Designing a minibinder against an octopus MMS2-like protein

The target is the MMS2-like ubiquitin-conjugating enzyme variant of Octopus vulgaris, possibly a single domain of it: MRSNLGTIGSPNADISSEVPRNFKLLDELELSEKGFGDGTISWGLCDSSDTTLTHWNGIIMGPFKVFPTYWTPKSAYEDNTYSLAIECGSKYPQKPPLVKFRTKINLKCVRMETGEVRTDYISQVITSEVPTLRNWNRKCGIKDVLLDIRNLMAHSKIKKNQQPPPELY

The starting design is a helical minibinder of 81 residues: MNEELRKRFVELQEAIVDLAYSGAGSPDFNKVKEQMLDLYQEMRKNAKDEKEREEIEALFNALFRVFLPIRQARRQEKKEQ

Modelled complex:
Amino acid sequence: MRSNLGTIGSPNADISSEVPRNFKLLDELELSEKGFGDGTISWGLCDSSDTTLTHWNGIIMGPFKVFPTYWTPKSAYEDNTYSLAIECGSKYPQKPPLVKFRTKINLKCVRMETGEVRTDYISQVITSEVPTLRNWNRKCGIKDVLLDIRNLMAHSKIKKNQQPPPELY
Amino acid sequence: MNEELRKRFVELQEAIVDLAYSGAGSPDFNKVKEQMLDLYQEMRKNAKDEKEREEIEALFNALFRVFLPIRQARRQEKKEQ
């Protein structure tokens, strides 16, 4: 009797991979394979044999200004393609993915993960200042994060000469 | 788990294997995925206790481990053509 009262659907899994999470991520995989929008963002699994659907690549094409002028110069990000690492953990989509740039970038929502002088960490961590990551809900997905990041690039005041070389960390 | 749901699960396993040996494309994989979701939800709805829910989770985790490699292998073959 008591087991009928709202315990259904509890993520009571000592099971490392949750089935509803896998259905959502499979939908996101299908969307990535069909091609999304105008192709300025894309994503896919790091390893096509990853049955946990955990580790993803993201790609963002740097936005350009449609009508550049002397007063509104070209975007600091155009002519570059940015690679990201996206990790959808076991609590996804209740919790947002962890997102890091693999490509060096100067962007307000991005900070160094640590103060270490080590050169072996491979990305800058995306902060919760990205609107989708700040206001995450279980209906959000990988596409929403990438779109918001690209929109931040498009509205960034950071100039092209303030960008690091577009190389991997 | 009742006999009707068990029969449907076996039929679903067979449908997944058939995808590997047919000329299946993305719509065929999507249809089987929807069948997987429908059965999962019905089995969860009919589960009596937490033990049965854990068994359902284990069954469908195993099903995904079969489904996804088949899907990804067919996707790779399509790209190469």
């Amino acid at each position: 009797m008591r087991s009928n009262l709202g315990t259904i659907g509890s993520p009571n899994a000592d099971i490392s991979s949750e089935v509803p999470r896998n259905f959502k991520l499979l939908d996101e995989l299908e969307l990535s394979e069909k091609g999304f929008g105008d192709g300025t963002i894309s994503w896919g699994l790091c390893d096509s044999s990853d049955t946990t659907l955990t580790h993803w690549n993201g790609i963002i094409m740097g936005p350009f200004k449609v009508f550049p002028t002397y007063w509104t110069p070209k975007s600091a990000y155009e002519d570059n393609t940015y690679s990201l690492a996206i990790e959808c953990g076991s609590k996804y989509p209740q919790k947002p993915p962890l997102v890091k740039f693999r490509t060096k970038i100067n962007l307000k929502c991005v900070r160094m993960e640590t103060g270490e002088v080590r050169t072996d960490y491979i990305s800058q961590v995306i902060t919760s200042e990205v609107p989708t990551l700040r206001n995450w809900n279980r209906k959000c997905g990988i596409k929403d994060v990438l779109l918001d990041i690209r929109n931040l690039m498009a509205h960034s005041k950071i100039k092209k000469n303030q960008q690091p070389p577009p190389e991997l960390y | 788990m009742n006999e009707e749901l068990r029969k449907r699960f076996v039929e679903l396993q067979e449908a997944i294997v058939d995808l590997a040996y047919s000329g299946a494309g993305s719509p065929d994989f999507n249809k089987v995925k929807e069948q997987m979701l429908d059965l999962y939800q019905e089995m969860r709805k009919n589960a009596k206790d937490e033990k049965e829910r854990e068994e359902i989770e284990a069954l469908f985790n195993a099903l995904f481990r079969v489904f996804l490699p088949i899907r990804q292998a067919r996707r790779q073959e399509k790209k190469e053509q």

The site centres on a target helix bearing hydrophobic F23, L26 and L29 beside acidic D27, E30 and E33. Target V19 and P20 precede this helix, and a nearby loop supplies S48, D50, T51 and L53. All structures and binding outcomes here are computed, not measured.

The binder meets the site with its second helix (K33, M36, L37 and Y40) and its third (including E57, F64, L68, R71 and R75). Each trial alters the baseline, the best design so far. Below, residues belong to the binder unless marked as the target's.

Should F to I at position 60, N to S at 61 and F to V at 64 make the design bind worse? Yes, it is predicted to bind worse. F64 lies against target N22 and F23, whereas the smaller valine only grazes target N22 and T51. Position 60 trades target V19 for F23, and the binder shifts. Lost aromatic bulk is a plausible cause.

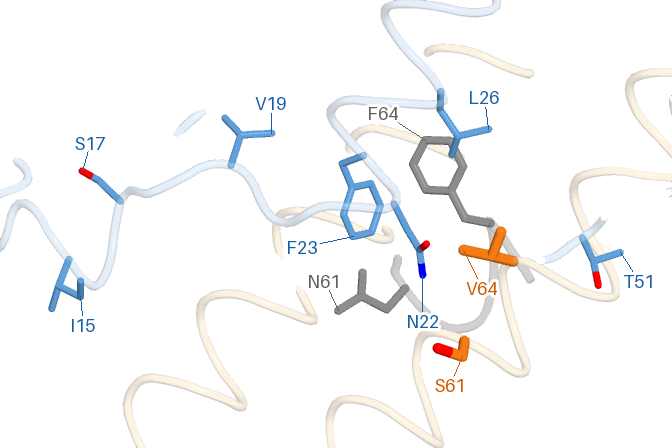
F to V at 64 and N to S at 61 near target N22, F23 and T51, with old side chains gray, new ones orange and target residues blue. Only one of the repeated predictions is pictured each time, with dashes for its possible hydrogen bonds; the discussion ignores those that don't recur across predictions.

Say we change K to Q at position 33, K to R at 48 and R to K at 71. Gain, loss or no real difference? A large predicted loss. In the baseline, K33 forms salt bridges with target D27 and E30, and R71 with target E33. The variant cannot be placed reliably, so disrupted charge pairing is only a guess.

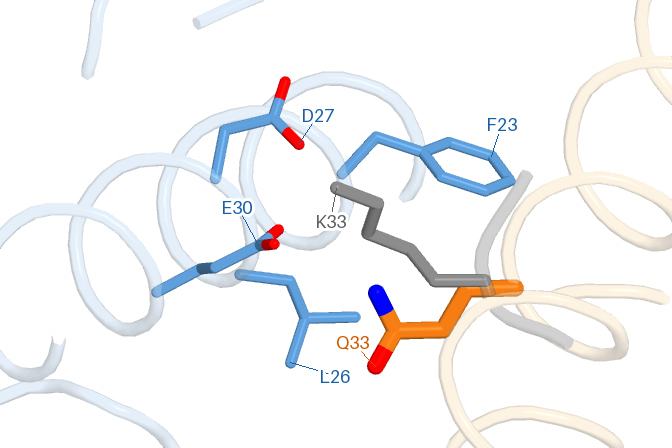
K to Q at 33, with target F23, L26, D27 and E30.

Will the target be bound less tightly after G to N at position 23, K to R at 45 and R to K at 65? No, more tightly in the prediction, and this becomes the baseline. None of these positions touches the target consistently before or after, so the contacts leave the gain unexplained.

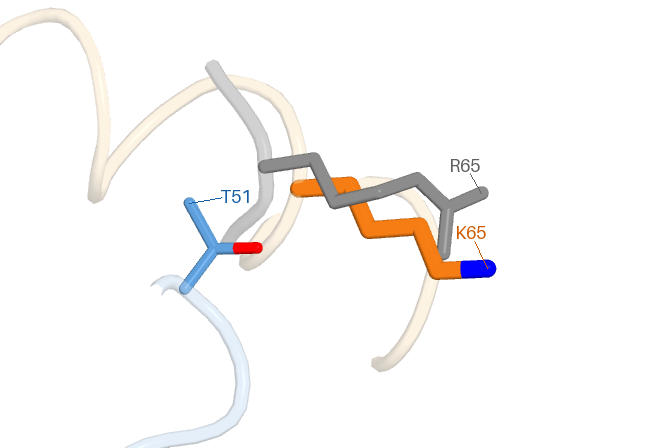
R to K at 65, with target T51.

Do K to Y at position 33, R to Y at 44 and N to D at 61 raise binding? They don't; predicted binding drops sharply. Tyrosine keeps contact with target F23 and L26 and hydrogen-bonds to target D27, but cannot replace lysine's salt bridges. Y40 and E57 also leave target V19. Positions 44 and 61 have little contact to lose, though no single cause is isolated.

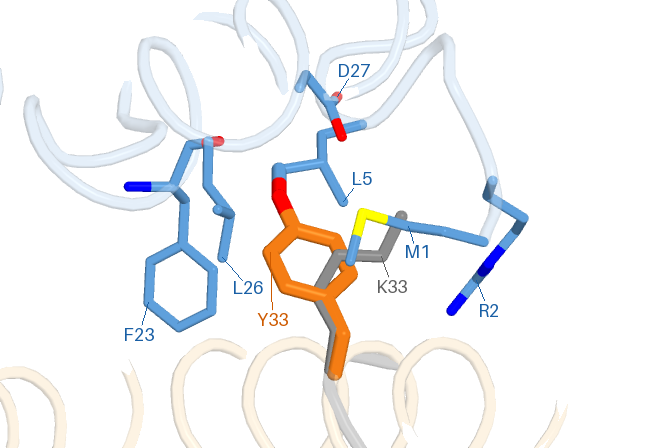
K to Y at 33 near target F23, L26 and D27, with the old binder overlaid on the new pose.

Should a variant with K to T at position 33, F to M at 64 and R to N at 71 bind worse than the baseline? Yes, far worse, as modelled. No dependable bound arrangement emerges. Removing two positive charges that face target acids, along with a central aromatic ring, probably takes away too much at once.

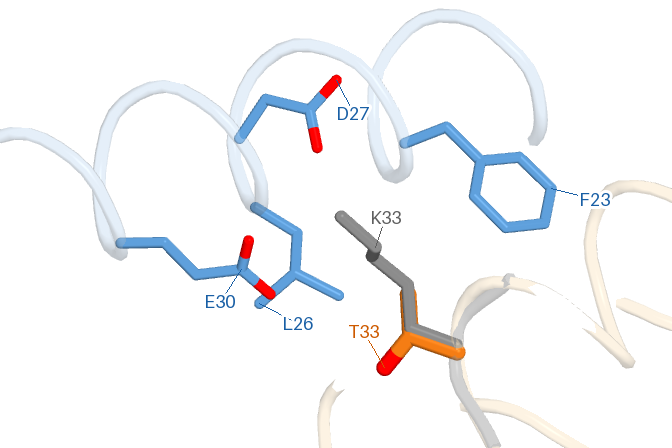
K to T at 33, overlaid on the earlier pose, with target F23, L26, D27 and E30.

Suppose we change K to Y at position 33, F to Y at 64 and L to W at 68. Does binding rise, fall or hold? It is predicted to fall steeply. Y64 reaches more target residues and hydrogen-bonds to the backbone of target T51, while W68 exchanges target L53 for L26. But position 33 loses its salt bridges, and L37 and Y40 slip off target F23. The larger rings may push the binder out of place.

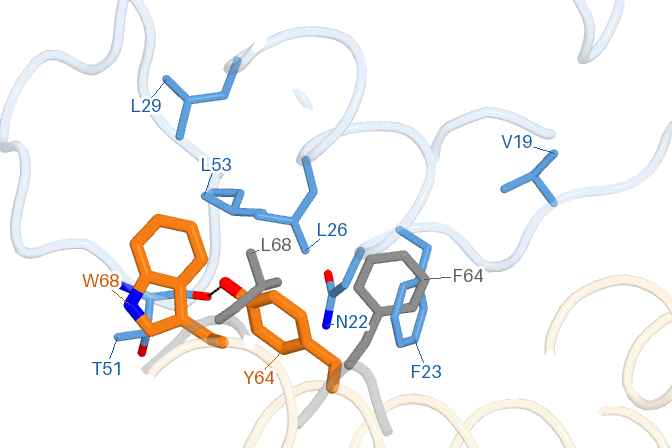
F to Y at 64 and L to W at 68, with target F23, L26, T51 and L53.

Will the target be held less tightly after K to V at position 33, Y to D at 40 and E to I at 57? No, predicted binding is about equal, and the baseline stays. Valine keeps the nonpolar contacts with target F23 and L26 without the salt bridges, while positions 40 and 57 release target V19. As the binder shifts, L37 and R44 reach target P20, and Q41 hydrogen-bonds to the backbone of target E18, perhaps compensating. K33's salt bridges are thus not always required.

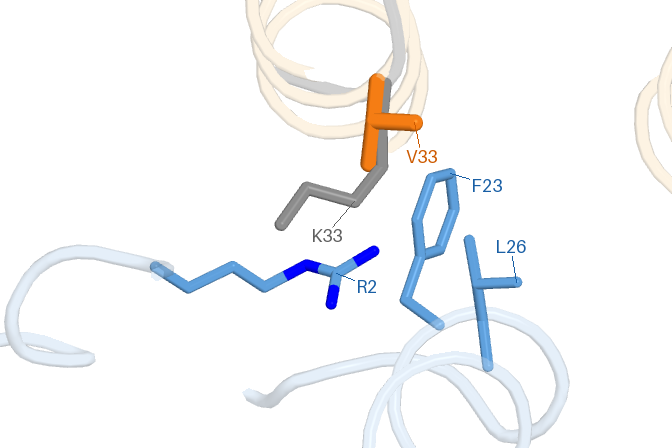
K to V at 33 near target R2, F23 and L26, with the old binder overlaid on the new pose.

Do K to S at position 33, Y to I at 40 and E to S at 57 improve binding? They don't; it is predicted to be much weaker. These same positions have just tolerated other residues. Serine at 33 may lack the nonpolar surface that lysine and valine offer target F23 and L26, but there is no trustworthy structure to check.

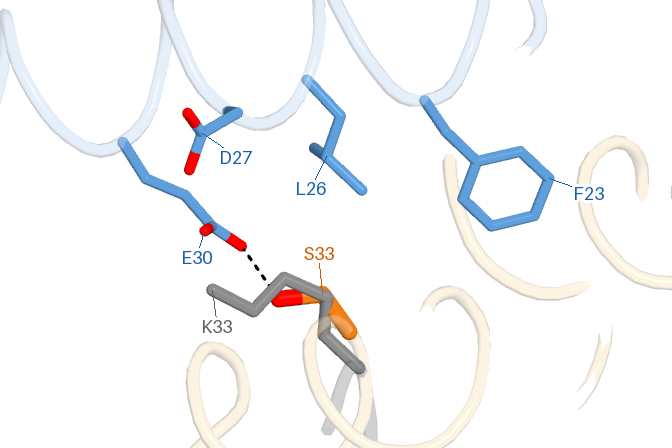
K to S at 33, with target F23, L26, D27 and E30.

Should we expect worse binding from N to L at position 61, R to K at 75 and Q to E at 76? Yes, the prediction is far worse. R75's salt bridge with target E33 dwindles to a glancing contact, and L61 and E76 merely brush the target. The binder moves, taking Y40 and E57 off target V19. Which change drives this is unclear.

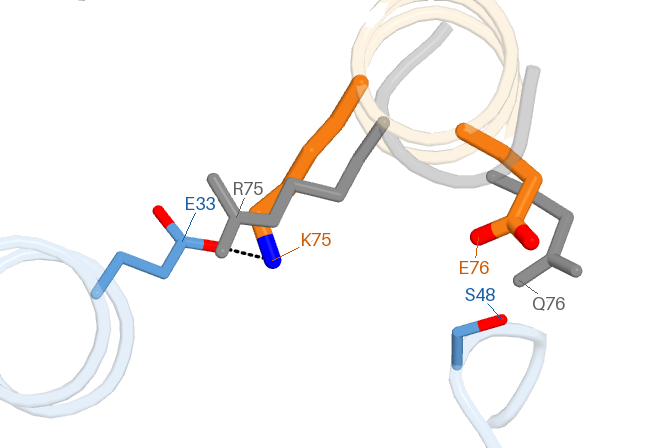
R to K at 75 and Q to E at 76, with target E33 and S48.

Say we introduce E to A at position 50, E to P at 57 and R to W at 75. Gain, loss or neither? A large computed loss. Position 57 gives up its hydrogen bond to target S17 and rests against target I15 and S16, while tryptophan cannot form a salt bridge with target E33. Proline may also distort the third helix, consistent with the binder's shifted position.

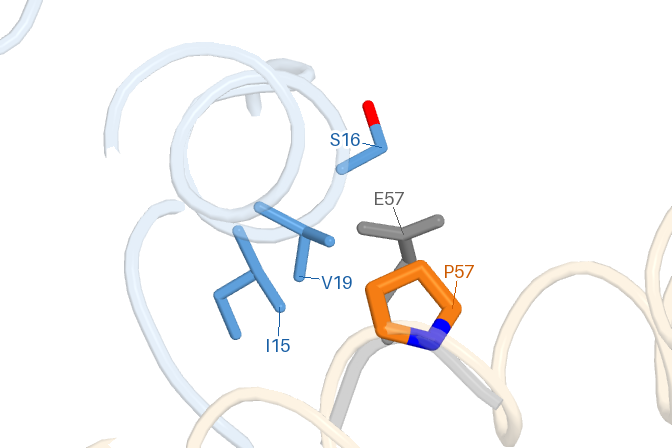
E to P at 57 near target I15, S16 and V19, with the old binder overlaid on the new pose.

Will binding loosen after E to R at position 50, N to T at 61 and F to D at 64? Yes, it is predicted to loosen greatly. Position 64 loses target N22 and F23, none of the new residues makes a lasting contact, and the binder sits differently altogether. A small, charged side chain seems ill suited to this largely hydrophobic patch.

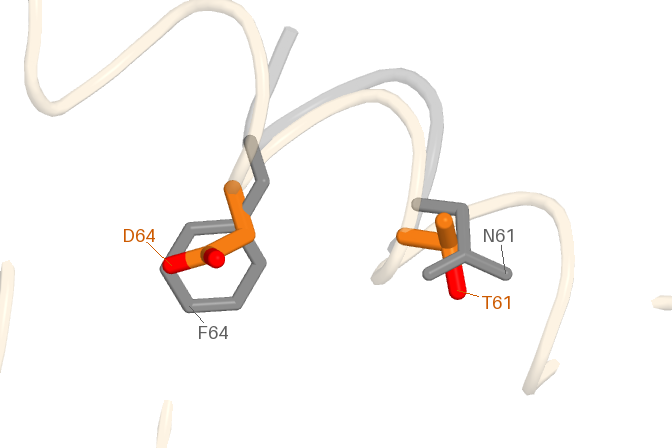
F to D at 64 and N to T at 61, with the old binder overlaid on the new pose.

Do E to D at position 34, A to G at 62 and L to F at 68 raise binding? In the prediction they do, and all three enter the baseline. Leucine reaches only target T51 and L53; phenylalanine adds target L26, L29, L45 and D50. The binder shifts, bringing F64 onto target L26 and L53 while Y40 and E57 shed contacts. Since positions 34 and 62 stay clear of the target, the ring spanning target helix and loop is the likeliest explanation, though it is not tested alone.

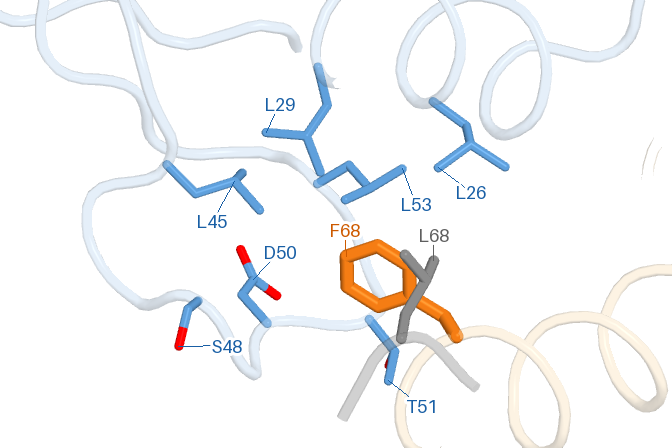
L to F at 68, with target L26, L29, L45, D50, T51 and L53.

Should L to N at position 37, K to L at 65 and F to Y at 68 leave the design binding worse? Yes, far worse by prediction. Tyrosine hydrogen-bonds to the backbone of target S48 but loses target L45 and D50. L65 settles against target T51, and polar N37 meets hydrophobic target V19 and F23. Burying polar groups may cost more than the new contacts return.

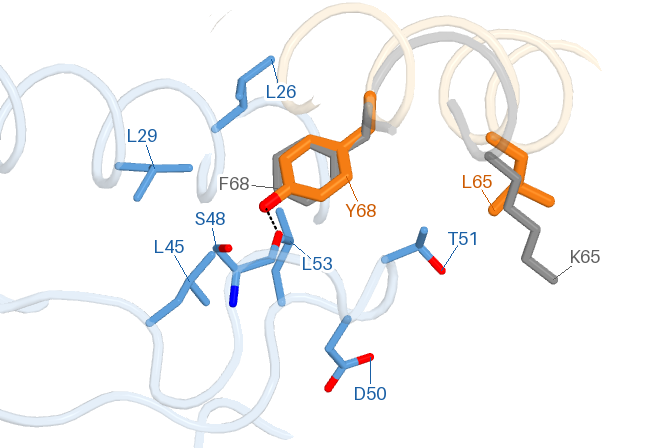
F to Y at 68 and K to L at 65, with target L45, S48, D50 and T51.

Suppose we change R to K at position 8, D to N at 18 and R to K at 75. Gain, loss or no real difference? No real difference is predicted, so the baseline stands. Positions 8 and 18 lie on the first helix, off the interface. K75 still leans on target E33 without the salt bridge, suggesting that this bridge is dispensable here.

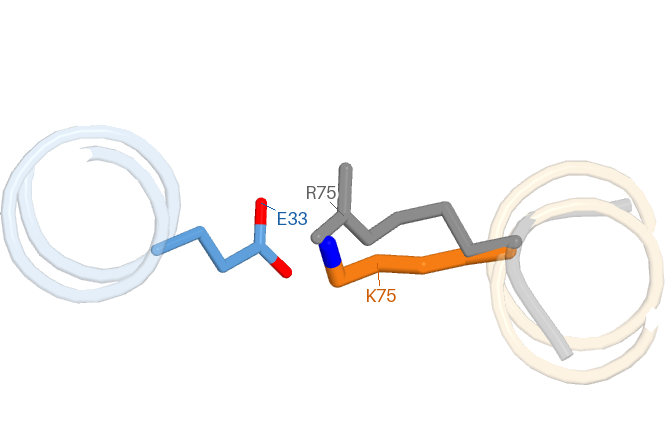
R to K at 75, with target E33.

Will the target be bound less tightly after L to Y at position 5, K to E at 33 and R to H at 71? Yes, much less tightly, as computed. Glutamate places a negative charge beside target D27 and E30, probably turning attraction into repulsion. Histidine replaces the salt bridge to target E33 with a hydrogen bond to target E30. Position 5 stays out of contact.

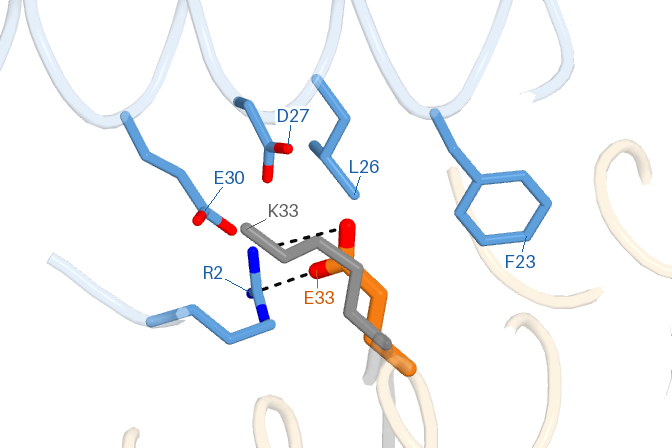
K to E at 33, with target L26, D27 and E30.

Do K to V at position 33, R to K at 71 and R to N at 75 strengthen binding? They don't; modelled binding falls sharply. Valine again touches target F23 and L26, but now both salt bridges to target E33 vanish along with K33's. New ones, from K71 to target E30 and D34 to target R2, apparently cannot offset the combined loss.

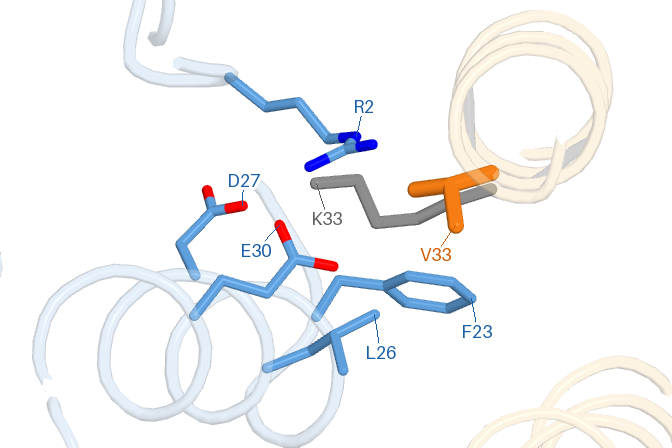
K to V at 33, with target R2, F23, L26, D27 and E30.

Should a design with R to D at position 44, N to Q at 46 and F to I at 64 bind worse than the baseline? Yes, it is expected to. Isoleucine touches target N22 and F23 but misses target L26 and L53, which the ring reaches. R44's salt bridge with target E18 also goes. Either loss could matter, while position 46 has no regular contact.

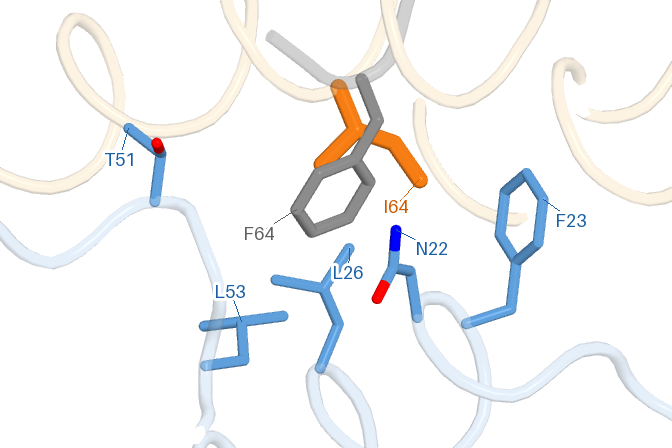
F to I at 64, with target N22, F23, L26 and L53.

Say we introduce N to K at position 2, N to D at 61 and P to T at 69. Gain, loss or neither? A predicted gain, and these changes are kept. K2 and D61 make no sustained contact, and T69 touches target T51 less than proline does. Elsewhere, L37 closes onto target P20 and K65 onto target T51. Removing proline may let the third helix settle, but that effect is not isolated.

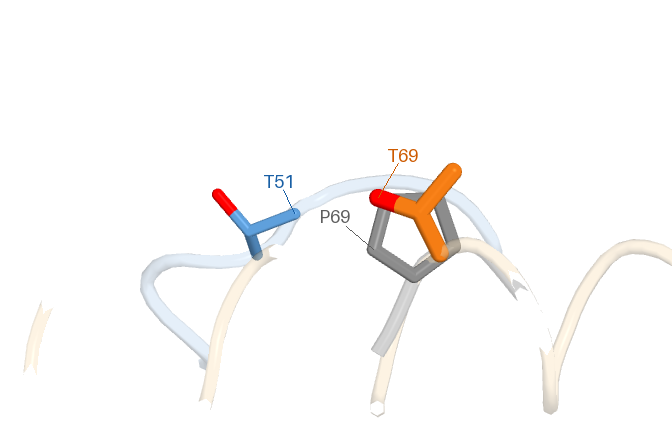
P to T at 69, with target T51.

This last variant is the best overall, predicted to bind far better than the start. It carries K2, N23, D34, R45, D61, G62, K65, F68 and T69, and its interface is modelled with confidence: MKEELRKRFVELQEAIVDLAYSNAGSPDFNKVKDQMLDLYQEMRRNAKDEKEREEIEALFDGLFKVFFTIRQARRQEKKEQ

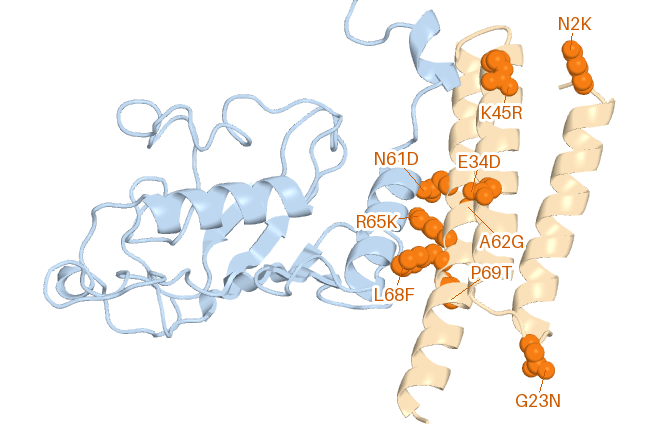
The final complex, with the target pale blue, the binder pale orange and side chains that differ from the start as orange spheres.

The predictions favor a hydrophobic centre built on two phenylalanines: F64 against target N22, F23, L26 and L53, and F68 between target L26, L29 and L45 and the neighbouring loop. Nonpolar M36 and L37 cover target F23. Around this centre they favor long, positive side chains, with K33 facing target D27 and E30, and R71 and R75 facing target E33. Valine at 33 and lysine at 75 are tolerated in some combinations, as are replacements at 40 and 57. Every replacement of R71 fares badly, though always alongside a change at 33.

Because the changes come in groups, what to avoid remains an inference. The predictions disfavor smaller or charged residues at 64, tyrosine at 64 or 68, tryptophan at 68, an acid at 33, proline within the third helix, and removing several salt bridges to the target's acidic edge at once.